# Tuning a helical minibinder against a GIY-YIG domain protein

The target, a GIY-YIG domain-containing protein from Pseudomonadota: MRERTPCVYILASRPRGTLYIGVTSDLPGRLYQHRNGVTAGFVARYNVQRLVYFETCEAMDGAIAREKQLKRWHREWKLNLIERANPEWNDLASGLGIAEPLSPGD

The starting minibinder, 81 residues long: NYRSMFETLVGMAEDVVKATEDGDDSLKQALSDAIEDKAERAGPNAAFDEALKALEEMRANNGSAKSLKKTLKSIYKKYFQ

Folding the sequences together gives this model.
Amino acid sequence: MRERTPCVYILASRPRGTLYIGVTSDLPGRLYQHRNGVTAGFVARYNVQRLVYFETCEAMDGAIAREKQLKRWHREWKLNLIERANPEWNDLASGLGIAEPLSPGD
Amino acid sequence: NYRSMFETLVGMAEDVVKATEDGDDSLKQALSDAIEDKAERAGPNAAFDEALKALEEMRANNGSAKSLKKTLKSIYKKYFQ
């Protein structure tokens, strides 16, 4: 059974590439939508789809506040945050039981 | 190809402005990262250097995505048309 948990997540086009920061209460469902083309959008159009970081939050207000904080950070600070938790820039979606990621689009 | 990379930034900026008009500010940060990412990949390049300056000005002045888009389009015309 998939739980709905507020979280902040970061997608990347490639290691140290273009970053997208989002918030959701259903990360597995949101990633599934991005990767299967259910919803058109910036992430799919520009191939910013690899899940490289996420944090769970107790409440949606906390997730939104964290999202805003991260969006104000310098790029290098966001890269460092990712690399501390995920130094090889692995796609974390497989650990959530989600279908394999789309090709990087090279 | 610098033209193609810069065209991508212009397209992103257009999409970000549309999203902002719909009340979604989540994409402005993604455009900022894209400019820095593409400029890093381009290396020394006048168009991308100007794009980085425009980004810095937007950040310093709390500028709008619409203003950044206009500047990126002006840079594109200057170097690639």
């Amino acid at each position: 059974m998939r739980e709905r948990t507020p979280c902040v997540y970061i997608l990347a086009s490639r290691p140290r590439g273009t970053l997208y920061i989002g918030v959701t209460s259903d990360l597995p469902g949101r990633l599934y939508q991005h990767r299967n083309g259910v919803t058109a959008g910036f992430v799919a159009r520009y191939n910013v789809q690899r899940l490289v970081y996420f944090e769970t939050c107790e409440a949606m207000d906390g997730a939104i506040a964290r999202e805003k904080q991260l969006k104000r950070w310098h790029r290098e600070w966001k890269l460092n945050l990712i690399e501390r938790a995920n130094p090889e820039w692995n796609d974390l979606a497989s650990g959530l039981g989600i279908a394999e990621p789309l090709s990087p689009g090279d | 190809n610098y033209r193609s990379m810069f065209e991508t930034l212009v397209g992103m900026a257009e999409d970000v402005v549309k999203a902002t008009e719909d009340g979604d500010d989540s994409l402005k940060q993604a455009l900022s990262d894209a400019i820095e990412d593409k400029a890093e990949r381009a290396g020394p390049n006048a168009a991308f250097d100007e794009a980085l300056k425009a980004l810095e000005e937007m950040r310093a002045n709390n500028g709008s995505a619409k203003s950044l888009k206009k500047t990126l389009k002006s840079i594109y015309k200057k170097y690639f048309q």

The binder's first helix lay against the target's Phe42, Arg45 and Tyr46. Its second ran past a loop and strand spanning the target's Gly17 to Ile21, flanked by the basic residues Arg14, Lys71, Arg75 and Lys78. All structures here are computed, and each effect on binding reflects a prediction model's view of the interface rather than a measurement. Every mutation was made in the binder, on the current lead.

## Step 1: Positions 19 and 45

The first mutations were alanine 19 to lysine, in the first helix, and asparagine 45 to aspartate, in a loop. Neither original residue consistently touched the target.

The variant outperformed the start in silico and became the current lead, carrying both mutations forward. Lys19 only grazed the target's Ala40, and Asp45 stayed clear. The binder's Ser26 gained a hydrogen bond to the target's Ile21 backbone, while its Leu27 lost contact with Tyr20. Any benefit was probably indirect.

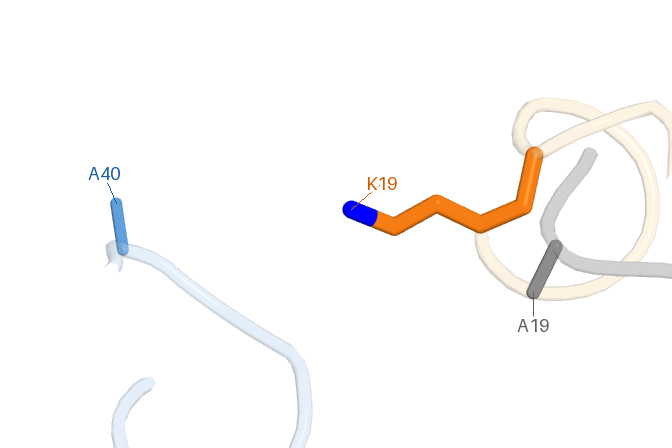
Alanine 19 to lysine near Ala40, with the old side chain gray, the new one orange and target residues blue. Here and below, any dashes link polar atoms that lie close in one sampled model; a bond that most other predictions lack is treated as absent in the text.

## Step 2: Positions 29 and 33

Two second-helix residues changed: glutamine 29 to arginine and aspartate 33 to glutamate. Gln29 had hydrogen-bonded to the target's Leu19 and Ile21 backbone and rested against Lys71. Asp33 had also bonded to that Leu19 backbone, forming salt bridges with Arg75 and Lys78.

The pair underperformed badly in silico, yielding no reliable pose. Arginine may have been repelled by the basic surface, and glutamate may have overreached.

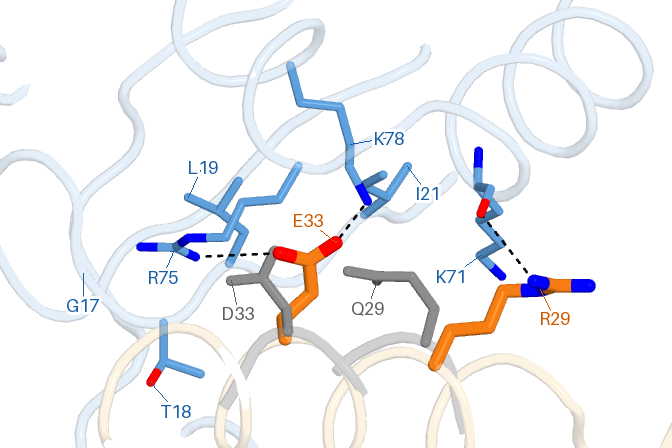
Glutamine 29 to arginine and aspartate 33 to glutamate, with the target's Leu19, Lys71, Arg75 and Lys78.

## Step 3: Positions 25, 38 and 41

This step changed aspartate 25 to tyrosine, lysine 38 to arginine and arginine 41 to lysine, all in the second helix. Asp25 had brushed the target's Lys71, Lys38 had no regular partner, and Arg41 lay against the target's like-charged Arg14.

In silico, the variant greatly underperformed the current lead and could not be placed confidently. Those sparse contacts do not explain why.

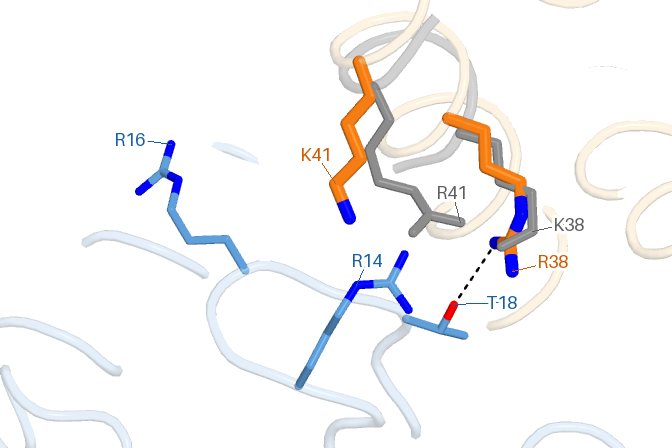
Lysine 38 to arginine and arginine 41 to lysine, near the target's Arg14, Arg16 and Thr18.

## Step 4: Positions 11, 37 and 38

Next came glycine 11 to proline, aspartate 37 to glycine and lysine 38 to aspartate. Gly11's backbone had hydrogen-bonded to the target's Tyr46. Asp37 had bonded to the target's Thr18 and paired with Arg75, while Lys38 was unengaged.

The trio underperformed heavily in silico. Pro11 kept its bond, but Gly37 merely skimmed the target's Arg16 and Arg75. Lost polar contacts probably hurt, and proline and glycine both tend to destabilize helices.

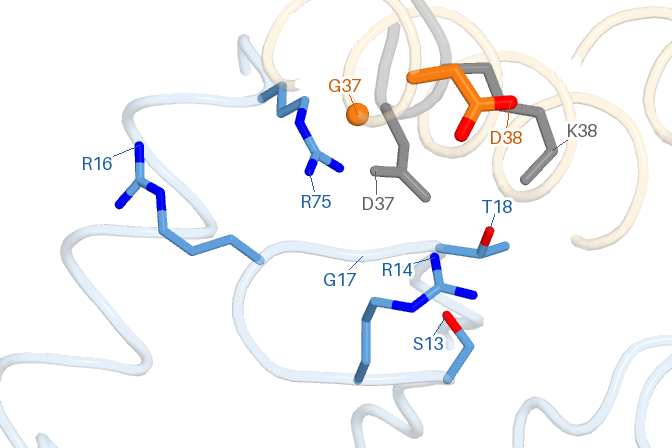
Aspartate 37 to glycine and lysine 38 to aspartate, beside the target's Arg16, Thr18 and Arg75.

## Step 5: Positions 33 and 37

The mutations were aspartate 33 to glutamine and aspartate 37 to tyrosine. Both aspartates had formed salt bridges with the target's Arg75.

The result underperformed by a wide margin in silico, with no trustworthy pose. Removing two negative charges from such a basic patch is a plausible cause.

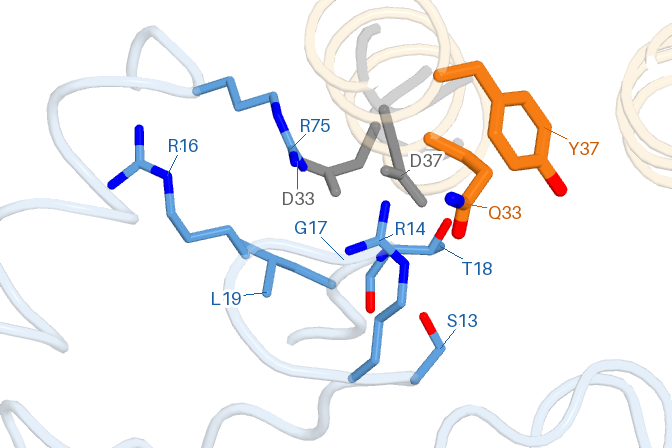
Aspartate 33 to glutamine and aspartate 37 to tyrosine, overlaid on the earlier pose by the target's Thr18, Leu19 and Arg75.

## Step 6: Positions 15 and 40

Here the changes were aspartate 15 to alanine and glutamate 40 to aspartate. Asp15 had paired with the target's Arg45 and hydrogen-bonded to Tyr46. Glu40 had paired with the target's Arg75, close to the like-charged Glu76.

This design underperformed in silico. Ala15 only lightly touched the target's Phe42 and Tyr46, and the shorter Asp40 made no lasting contact. The lost salt bridges likely mattered.

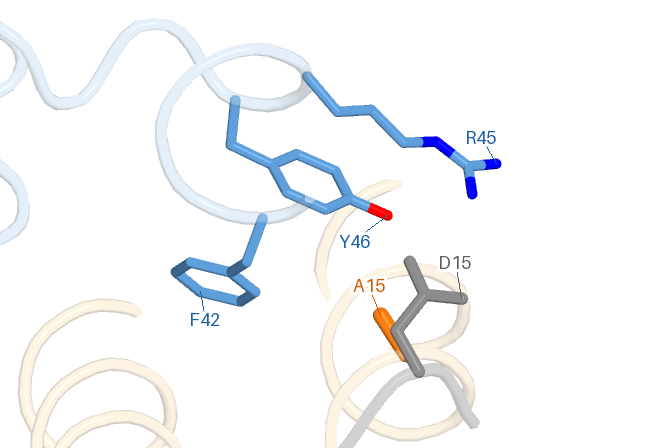
Aspartate 15 to alanine, facing the target's Phe42, Arg45 and Tyr46.

## Step 7: Positions 8 and 33

This step combined threonine 8 to valine with aspartate 33 to histidine. Thr8 had leaned on the target's Tyr46, and Asp33 had linked its Leu19, Arg75 and Lys78.

In silico, the combination underperformed sharply. Val8 preserved its contact. His33 hydrogen-bonded to the target's Lys78 but lost the salt bridges and the Leu19 backbone bond, suggesting that a mostly neutral ring substitutes poorly for aspartate here.

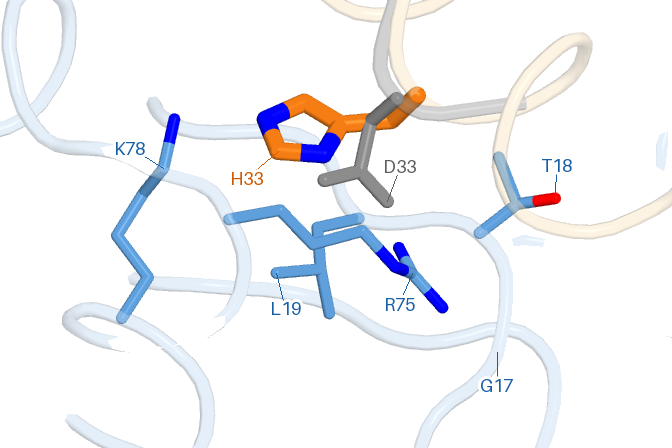
Aspartate 33 to histidine among the target's Thr18, Leu19, Arg75 and Lys78.

## Step 8: Positions 5 and 25

The substitutions were methionine 5 to proline and aspartate 25 to glutamate. Met5 had no persistent target contact, and Asp25 only grazed the target's Lys71.

The variant severely underperformed in silico, and its pose was uncertain. Proline may have disrupted the first helix, though the contacts offer no explanation.

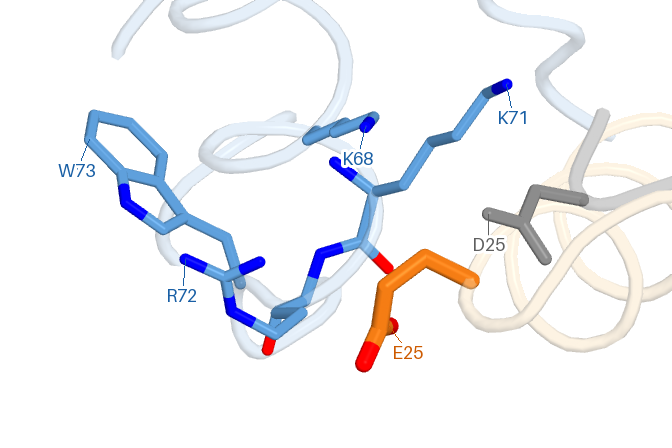
Aspartate 25 to glutamate, overlaid on the earlier pose near the target's Lys68, Lys71 and Arg72.

## Step 9: Positions 12, 26 and 33

Three mutations came together: methionine 12 to isoleucine, serine 26 to threonine and aspartate 33 to threonine. Met12 had nestled against the target's Phe42 and Tyr46. Ser26 had hydrogen-bonded to the target's Ile21 backbone and Lys71, and Asp33 had paired with Arg75 and Lys78.

They underperformed the current lead by far in silico. Ile12 kept its packing but lost a backbone bond to Tyr46, Thr26 lost the Ile21 bond, and Thr33 formed no salt bridges. Losing the charge at 33 may again have contributed.

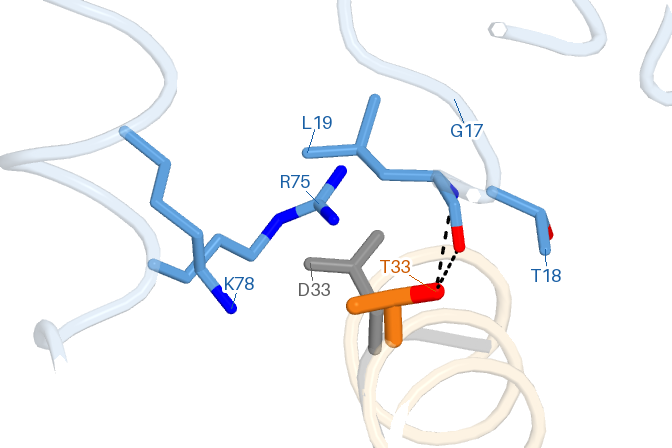
Aspartate 33 to threonine, with the target's Leu19, Arg75 and Lys78.

## Step 10: Positions 16 and 29

This design carried valine 16 to leucine and glutamine 29 to methionine. Val16 had touched the target's Phe42, and Gln29 had hydrogen-bonded to the target's strand.

It underperformed dramatically in silico. The binder shifted, putting Met29 against the target's Arg72 and Trp73. Leu16 still reached Phe42, but the binder's Leu27 and Ala30 no longer did. Methionine cannot reproduce glutamine's hydrogen bonds, which may have helped position the helix.

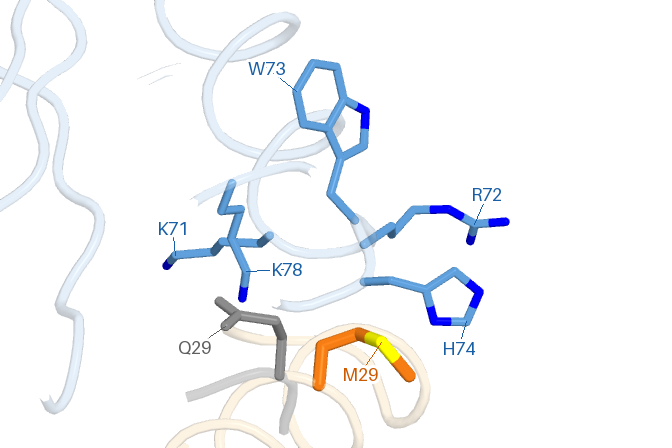
Glutamine 29 to methionine near the target's Lys71, Arg72 and Trp73, with the old binder overlaid on the new pose.

## Step 11: Positions 15, 25 and 30

The mutations were aspartate 15 to asparagine, aspartate 25 to asparagine and alanine 30 to proline. Their original target partners were Arg45 and Tyr46, Lys71 (faintly), and Phe42, respectively.

In silico, this set underperformed drastically, with no convincing pose. Either the lost charges or a proline in mid-helix could be responsible.

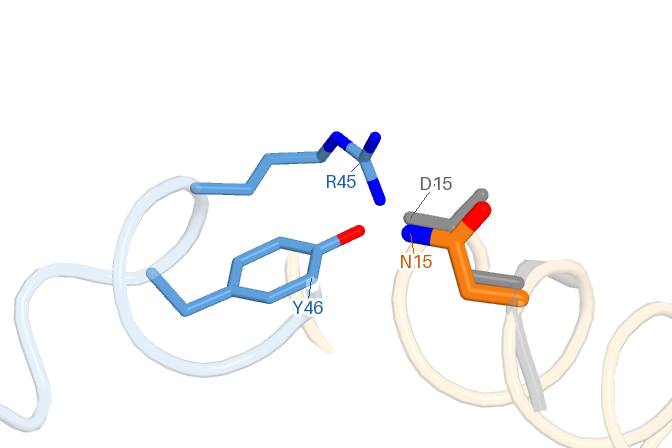
Aspartate 15 to asparagine, overlaid on the earlier pose beside the target's Arg45 and Tyr46.

## Step 12: Positions 29 and 37

This step paired glutamine 29 to aspartate with aspartate 37 to leucine. Both originals had hydrogen-bonded to the target's backbone, Gln29 at Leu19 and Ile21, and Asp37 at Thr18.

The pair underperformed steeply in silico and had no dependable placement. Aspartate may be too short to replace glutamine, and leucine's side chain cannot hydrogen-bond.

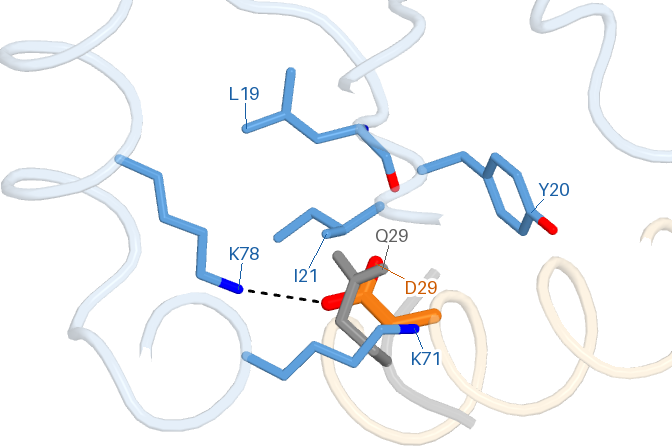
Glutamine 29 to aspartate, by the target's Leu19, Ile21 and Lys71.

## Step 13: Positions 25 and 36

The changes were aspartate 25 to asparagine and glutamate 36 to leucine. Asp25 had skimmed the target's Lys71, and Glu36 had lain against its Arg75.

In silico, the design greatly underperformed. Leu36 kept its contact, but Asn25 had none, and the binder's Ser26 and Gln29 both lost contacts with the target's Ile21. Less negative charge may have weakened the predicted attraction.

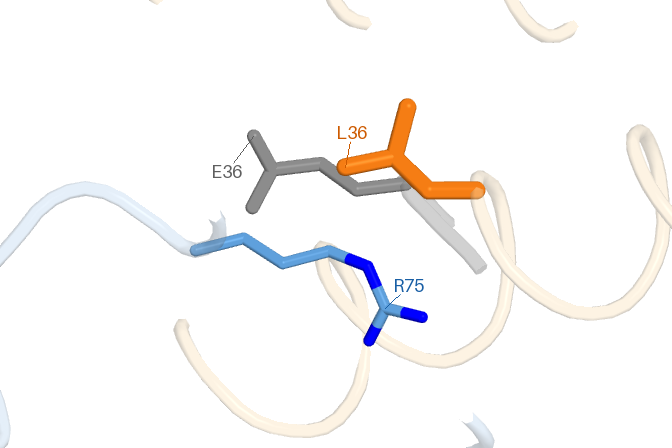
Glutamate 36 to leucine against the target's Arg75.

## Step 14: Positions 12 and 27

Next were methionine 12 to leucine and leucine 27 to tyrosine. Both originals had pressed against the target's Phe42, with Met12 also reaching Tyr46.

The variant underperformed badly in silico, leaving its pose unresolved. The packing around Phe42 may be sensitive to side-chain shape.

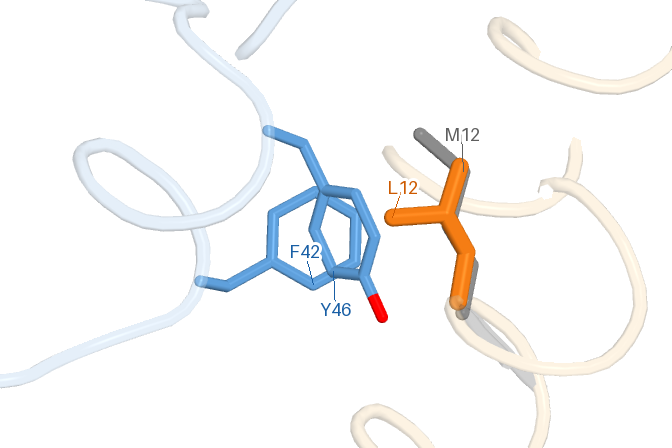
Methionine 12 to leucine, overlaid on the earlier pose by the target's Phe42 and Tyr46.

## Step 15: Positions 21, 37 and 58

This step made three mutations: glutamate 21 to aspartate in a loop, aspartate 37 to glutamate, and methionine 58 to phenylalanine in the third helix. Only Asp37 had engaged the target, at Gly17, Thr18 and Arg75.

The trio outperformed in silico and became the current lead, with all three retained. Glu37 hydrogen-bonded to the target's Thr18 and lay against Gly17 and Arg75, though without the former salt bridge or backbone bond. Asp21 and Phe58 remained off the interface. These contacts do not explain the gain, and no single mutation can take the credit.

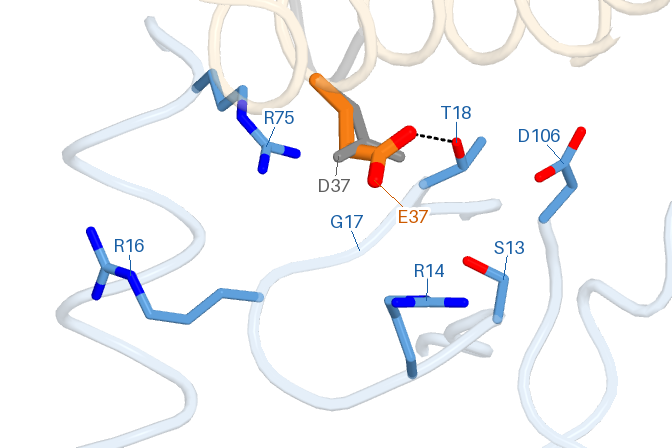
Aspartate 37 to glutamate, with the target's Gly17, Thr18 and Arg75.

## Step 16: Positions 27 and 38

The mutations were leucine 27 to histidine and lysine 38 to phenylalanine. Leu27 had rested on the target's Phe42, and Lys38 now brushed its Thr18.

Against the current lead, the pair underperformed heavily in silico. His27 hardly reached Phe42, Phe38 only grazed Thr18, and the binder's Ala34 lost its Thr18 contact. A polar ring probably suits Phe42 less well than leucine does.

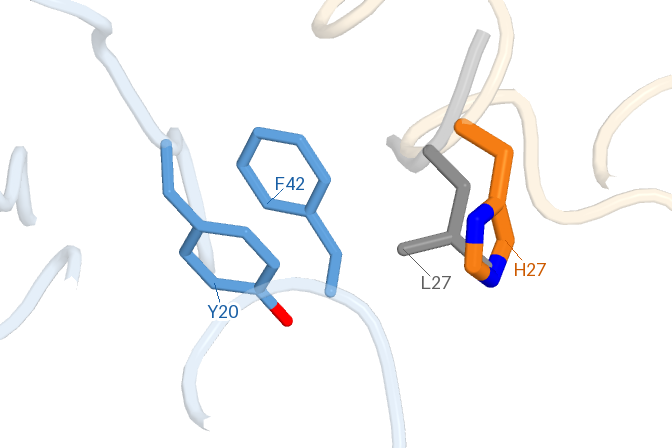
Leucine 27 to histidine near the target's Tyr20 and Phe42.

## Step 17: Positions 12 and 30

This design tried methionine 12 to phenylalanine and alanine 30 to methionine. Both originals had sat against the target's Phe42.

It underperformed by a large margin in silico. Phe12 kept Met12's contacts, and Met30 additionally reached the target's Tyr20 and Val48. However, the binder's Asp15 stopped packing against the target's Tyr46, and its Ala34 left Thr18. The added bulk may have nudged the helices out of place.

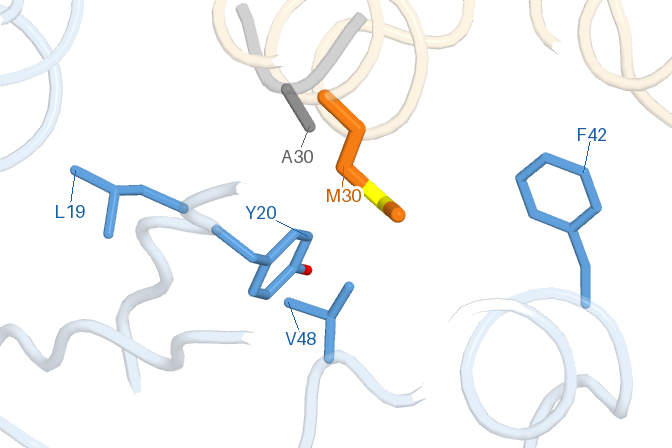
Alanine 30 to methionine among the target's Tyr20, Phe42 and Val48.

## Step 18: Positions 33 and 37

Here the mutations were aspartate 33 to valine and glutamate 37 to tyrosine. Asp33 had paired with the target's Arg75 and Lys78, and Glu37 had hydrogen-bonded to its Thr18.

In silico, the variant severely underperformed, and no credible pose emerged. As in step 5, losing both acids probably left the basic patch poorly matched.

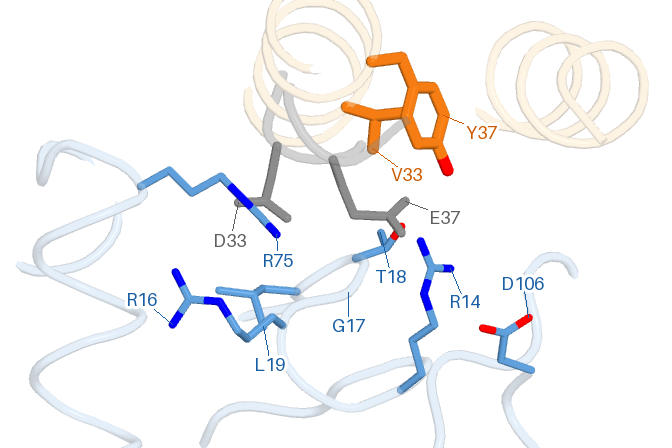
Aspartate 33 to valine and glutamate 37 to tyrosine, by the target's Thr18, Leu19, Arg75 and Lys78.

## What this target wants

The best design came from step 15, with Lys19, Asp21, Glu37, Asp45 and Phe58. It far outperformed the start in silico and had a confidently predicted interface.

Its sequence: NYRSMFETLVGMAEDVVKKTDDGDDSLKQALSDAIEEKAERAGPDAAFDEALKALEEFRANNGSAKSLKKTLKSIYKKYFQ

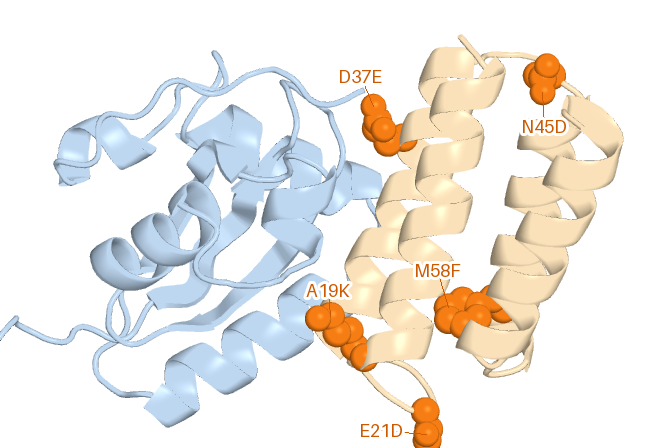
The final complex, with the target pale blue, the binder pale orange and side chains that differ from the start as orange spheres.

Because mutations always came in groups, preferences at single positions remain inferences. The predictions favor an acidic second helix: aspartate at 33 for the target's Leu19 backbone, Arg75 and Lys78, an acid at 37 (glutamate in the best design) for Thr18, and glutamates at 36 and 40 beside Arg75. They also favor Ser26 and Gln29 as polar partners along the target's strand.

Around the target's Phe42 and Tyr46, the predictions favor the binder's existing nonpolar Met12, Leu27 and small Ala30, with Asp15 reaching Arg45. They disfavor helical prolines, extra bulk around Phe42, and removing the acids that face this basic surface.